# Fitting a helical minibinder to a DUF4440 protein

How can one small protein cover a greasy patch while also satisfying the acidic side chains and exposed backbone around it? That is the problem posed by this site on a DUF4440 domain-containing protein from Hyphomicrobiales, and our candidate is a 63-residue minibinder. Every structure and binding change here is a computer's prediction, not a laboratory observation.

Target: MTSKTDFWDLEKHFWTDGPGFYRDNMSRNAIMVFPAPVGLLSGQEIIDGIDDAPGWDDIEFEDRRKLEHGKFTVLSYRAGGRRTDGDSYSALCSTSYYKEGGRWKLFSHQQAVA

Starting binder: MKGLSSEEIIRLMEILFKEYRKAKRKGDPKAKYIKEILKILAEYLIKKNPKYKQLFQLFRFFI

The two are predicted to dock like this:
Amino acid sequence: MTSKTDFWDLEKHFWTDGPGFYRDNMSRNAIMVFPAPVGLLSGQEIIDGIDDAPGWDDIEFEDRRKLEHGKFTVLSYRAGGRRTDGDSYSALCSTSYYKEGGRWKLFSHQQAVA
Amino acid sequence: MKGLSSEEIIRLMEILFKEYRKAKRKGDPKAKYIKEILKILAEYLIKKNPKYKQLFQLFRFFI
């Protein structure tokens, strides 16, 4: 039995893990779009912007959709999260993955915050 | 003289965030001070409008 990639588990790790996970699982030239002041980030800029602080403790994905086509997989979802200080967050998100050398790498990501 | 608008503060934060990323990549200790300035500006904006709190928590570089 061949193992299939659990893209929702992979996506959760990008929210919860630190820069090492990004270096291993993000495309070298990936792009991300965030509202100002973070704005547009690409490649190493994404890793450089990540703080050493812990990621999200409690993140849920709702309204999940997945499209797979060849070497591309696209996710869309509503993220609902909380950090240890008790504040909450909700955003509409999309992520694309591209298969490079037999491994799925994050290729793009964006968040829309209400 | 009036203080800076929220939009002006956000533009300043964009510049500082770019400088923070460069400093952090180089291991330059000024990254710590830039981060503290960013926190101060974020706290100021949150005080003016609490909607900014949610926005800044998503970027993983605010606490």

Substitutions are always in the binder. Each variant is built on and compared with the working design, the best so far, and replaces it only if predicted to bind better.

## The loop and its polar surroundings

What do K24→E and L55→D together do to target engagement?

Prediction: Probably much weaker engagement. K24 hydrogen-bonds to the backbone of target I50, and L55 rests on target P35. The variant has no reliable pose, but carboxylates plausibly suit neither an acidic neighborhood nor a proline ring.

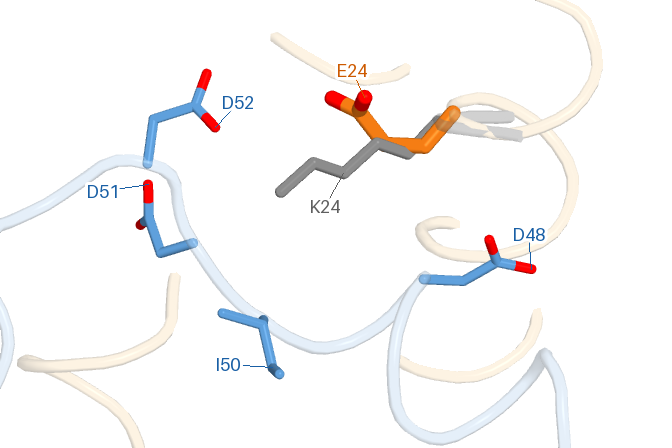
K24→E near target D48, I50, D51 and D52, with the variant overlaid on the earlier pose (old side chain gray, new orange, target blue). Here and below, any dashes link polar atoms that lie close in one sampled model; the description keeps to bonds found in a majority of the models.

Does Q57→N make the binder hold more tightly or more loosely?

Prediction: More tightly. Q57 hydrogen-bonds to target D87, whereas N57 lies against D87 and bonds to the backbone of target S88. The shorter amide may fit this strand better, though the whole pose also shifts. N57 joins the working design.

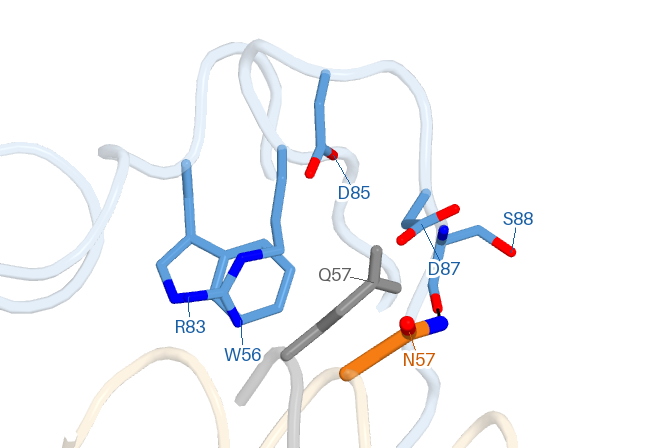
Q57→N beside target R83, D87 and S88.

What would you expect from E14→D?

Prediction: Expect weaker binding. E14 lies against target A36 and P37, while D14 only grazes P37. With the charge unchanged, the lost methylene probably matters.

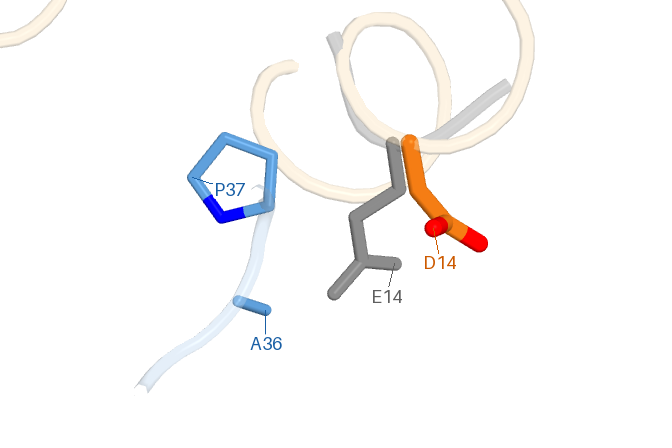
E14→D beside target A36 and P37.

With N57→K, is binding tightened or loosened?

Prediction: Loosened, by the look of it. Lysine keeps the bond to target S88 and adds a salt bridge with D87, but binder L55 leaves target P37. An exposed ion pair may not repay the disturbed packing.

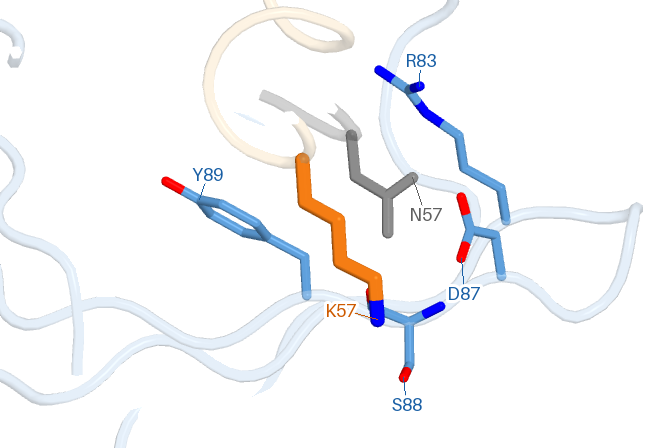
N57→K beside target D87 and S88.

## Helix 3 against the target's strands and loops

How do L55→I, N57→S and F61→N affect engagement?

Prediction: Probably weaker engagement. I55 only brushes the target's P35–P37 loop, where leucine sat firmly. S57 loses the bond to target S88, and position 61 trades target A53 and W56 for R83. Any of these could be responsible.

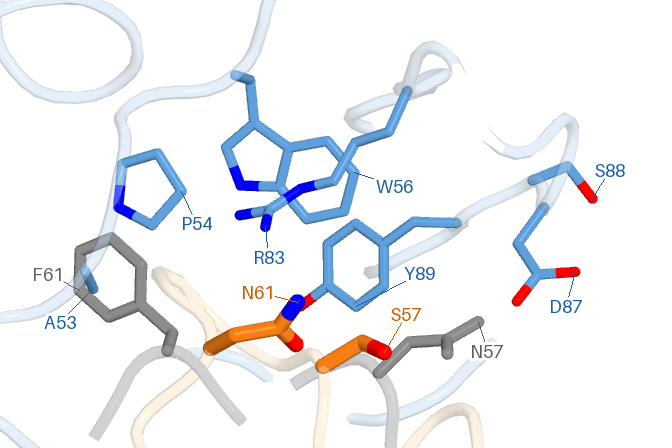
F61→N and N57→S near target A53, W56, R83 and S88.

Would a variant with F59→I and F62→R bind more tightly or more loosely?

Prediction: More loosely. F59 covers target P37 and V38, while F62 covers target F34, V38, L41 and G49. No dependable pose emerges, but removing aromatic rings and bringing charge to this nonpolar surface could be costly.

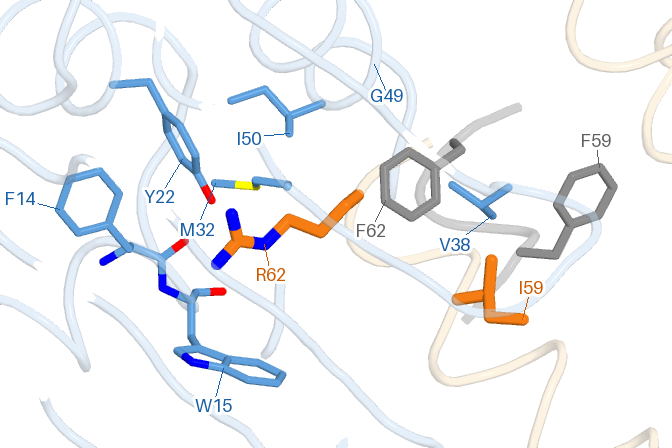
F62→R and F59→I, overlaid on the earlier pose, near target W15, V38 and G49.

What should happen with L55→N?

Prediction: Expect stronger binding. Leucine touches target P35 and P37. Asparagine keeps P35 and hydrogen-bonds to the backbone of A36, suggesting that this loop rewards a polar partner. The pose shifts, and N55 is carried forward.

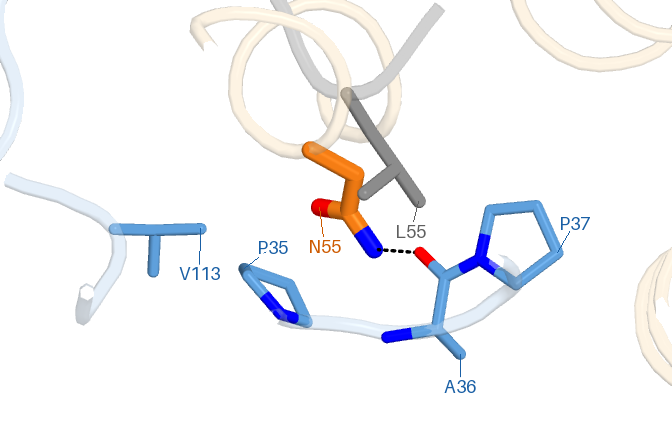
L55→N beside target P35, A36 and P37.

Do Q54→W, N57→V and F61→I tighten or loosen binding?

Prediction: They appear to loosen it greatly. In the shifted working pose, N57 hydrogen-bonds to target R83, S90 and Q111, while V57 merely touches Y89. F61 nestles among target F34, L41, I46, G49 and I50, but I61 scarcely reaches the surface. W54 keeps target V113 and adds Y89, apparently too little compensation.

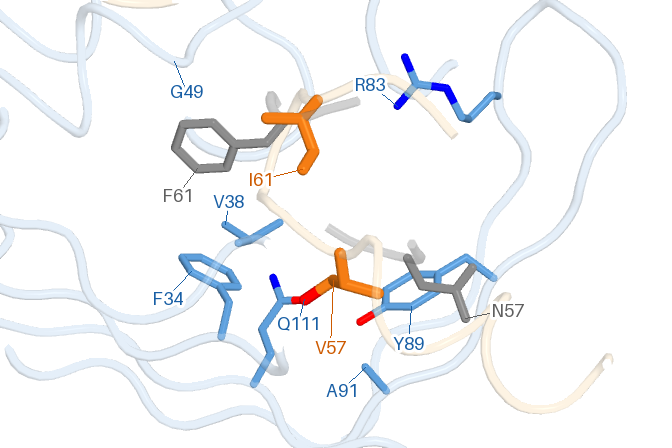
F61→I and N57→V near target F34, G49, R83 and Y89.

What does F59→I alone do to engagement?

Prediction: Probably much weaker engagement. F59 now occupies a pocket formed by target F14, W15, Y22, M32, F34, L106 and H109, and its backbone bonds to target W56. Isoleucine retains only F34, so the large, flat ring seems important.

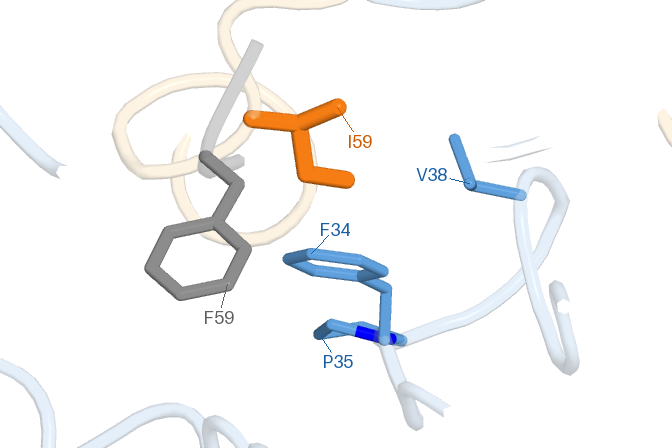
F59→I near target F34, P35 and V38, with the old binder overlaid on the new pose.

Is the hold tighter or looser with N55→L, L58→T and F61→G?

Prediction: Much looser. L55 gives up the bond to target A36, undoing the earlier gain. T58 keeps target F34 but loses V38, and G61 has no side chain to replace the ring's packing. Their separate costs are unknown.

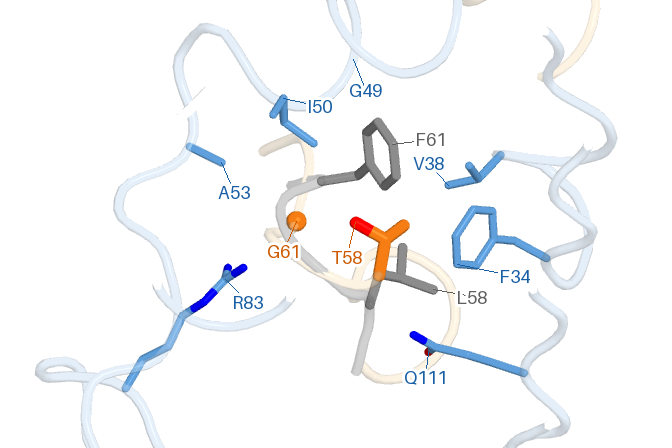
L58→T and F61→G near target F34, V38, G49 and I50.

What would you expect from N57→R?

Prediction: Expect far weaker binding. Arginine forms a salt bridge with target D87 and bonds to the S88 backbone, but loses asparagine's bonds to target R83, S90 and Q111. As with lysine, charge pairing seems a poor substitute for the compact amide's fit.

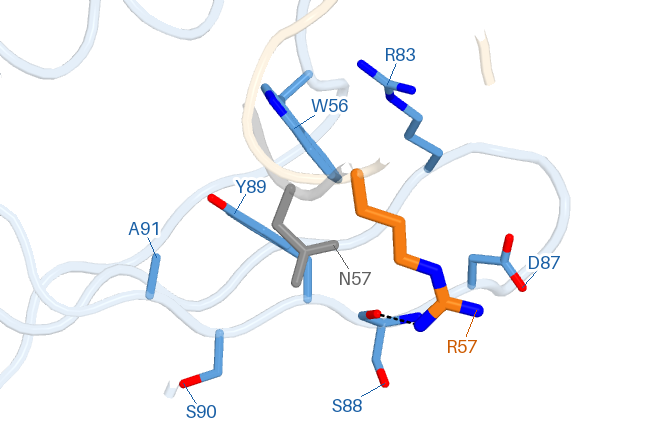
N57→R among target R83, D87, S88 and S90.

## Across the helical face

With E14→I, Y20→R and N57→H, is binding tightened or loosened?

Prediction: Greatly loosened, it seems. I14 still touches target P37, and position 20 exchanges packing on target G49 for a salt bridge with D52. H57 stays against target Y89 without asparagine's hydrogen bonds, a plausible cause that is not tested alone.

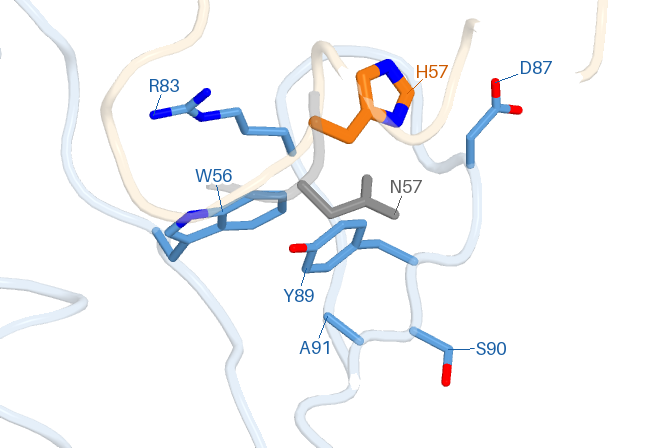
N57→H near target R83, Y89 and S90.

How does engagement respond to K35→I, K53→F and L58→F?

Prediction: Probably much weaker engagement. K35 pairs with target D51, K53 pairs with target D85 and D87, and L58 fits against target F34 and V38. The variant's pose is uncertain, so lost charge pairing and crowding at 58 are only possible explanations.

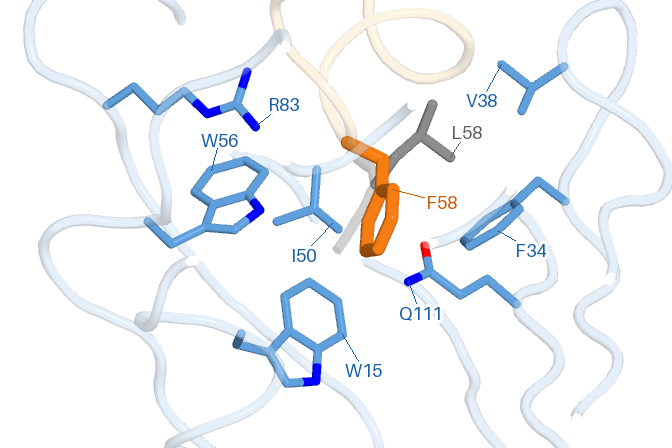
L58→F near target F34, V38 and W56.

Do I10→L, D28→S and F61→G give tighter or looser binding?

Prediction: Tighter. L10 adds target A36 to the existing P37 contact, while position 28 has no lasting contact before or after. G61 loses the ring's packing but makes a backbone-to-backbone hydrogen bond with target D51, and binder F62 moves onto target F34 and L41. That backfilling may explain why glycine is tolerated here, although it also appeared in a losing combination. All three substitutions are kept.

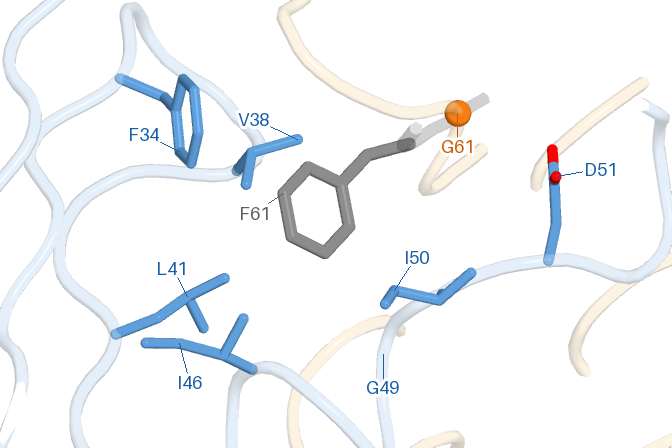
F61→G near target F34, L41 and D51.

What should follow from F56→Y?

Prediction: Expect stronger binding. F56 touches target P37, yet Y56 has no steady partner, so local contacts do not explain the gain. The pose shifts, and binder Q54 gains target Y89 and a bond to the S90 backbone, suggesting an indirect effect. Y56 is kept.

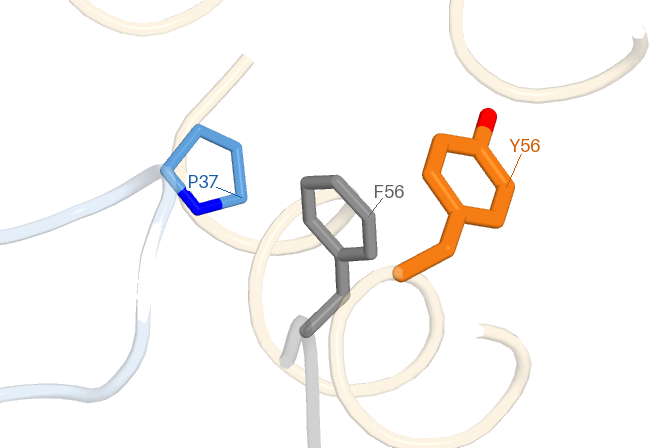
F56→Y near target P37.

With R21→L and A42→G, is binding tightened or loosened?

Prediction: Tightened, by the look of it. R21 touches target L41 and pairs with E45, whereas L21 rests against target D48. Binder K18 takes over the E45 salt bridge and bonds to the backbone of target L40, perhaps using the vacated space. Position 42 makes no lasting contact either way, but the credit cannot be divided. Both substitutions are kept.

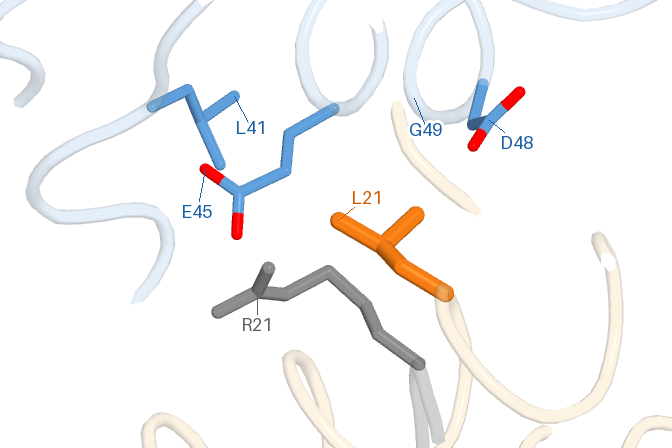
R21→L near target L41, E45 and D48.

## The whole interface

This last variant is the best overall, predicted to bind far better than the starting design, with a confidently modelled interface.

Final binder: MKGLSSEEILRLMEILFKEYLKAKRKGSPKAKYIKEILKILGEYLIKKNPKYKQNYNLFRGFI

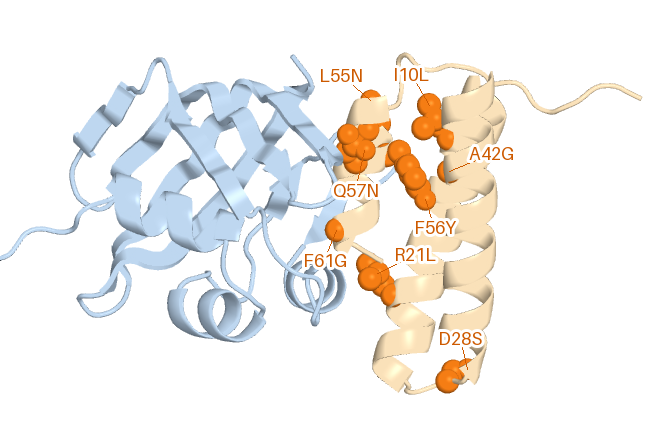
The final complex, with the target pale blue, the binder pale orange and side chains that differ from the start as orange spheres.

What does this target want? The predictions favor nonpolar cover over its F34–L41 stretch, supplied by binder L10, M13, F17, L58, F59 and F62. Phenylalanine beats isoleucine at 59, although the deep pocket it fills in an intermediate pose is not part of the final interface.

They also favor neutral amides that reach the target's backbone: binder N55 to A36, N57 to S88, and Q54 to S90 and A114. At the edges, binder K18, R25 and R60 pair with target E45, D48 and D85/D87, respectively. Tyrosine is preferred at 56, apparently indirectly, while glycine at 61 and leucine at 21 are supported only in combination with other changes.

The predictions argue against long cations at 57, shortening E14 to aspartate, and introducing acids at 24 and 55 together. An added salt bridge is no guarantee of better predicted binding when it displaces a well-fitted amide.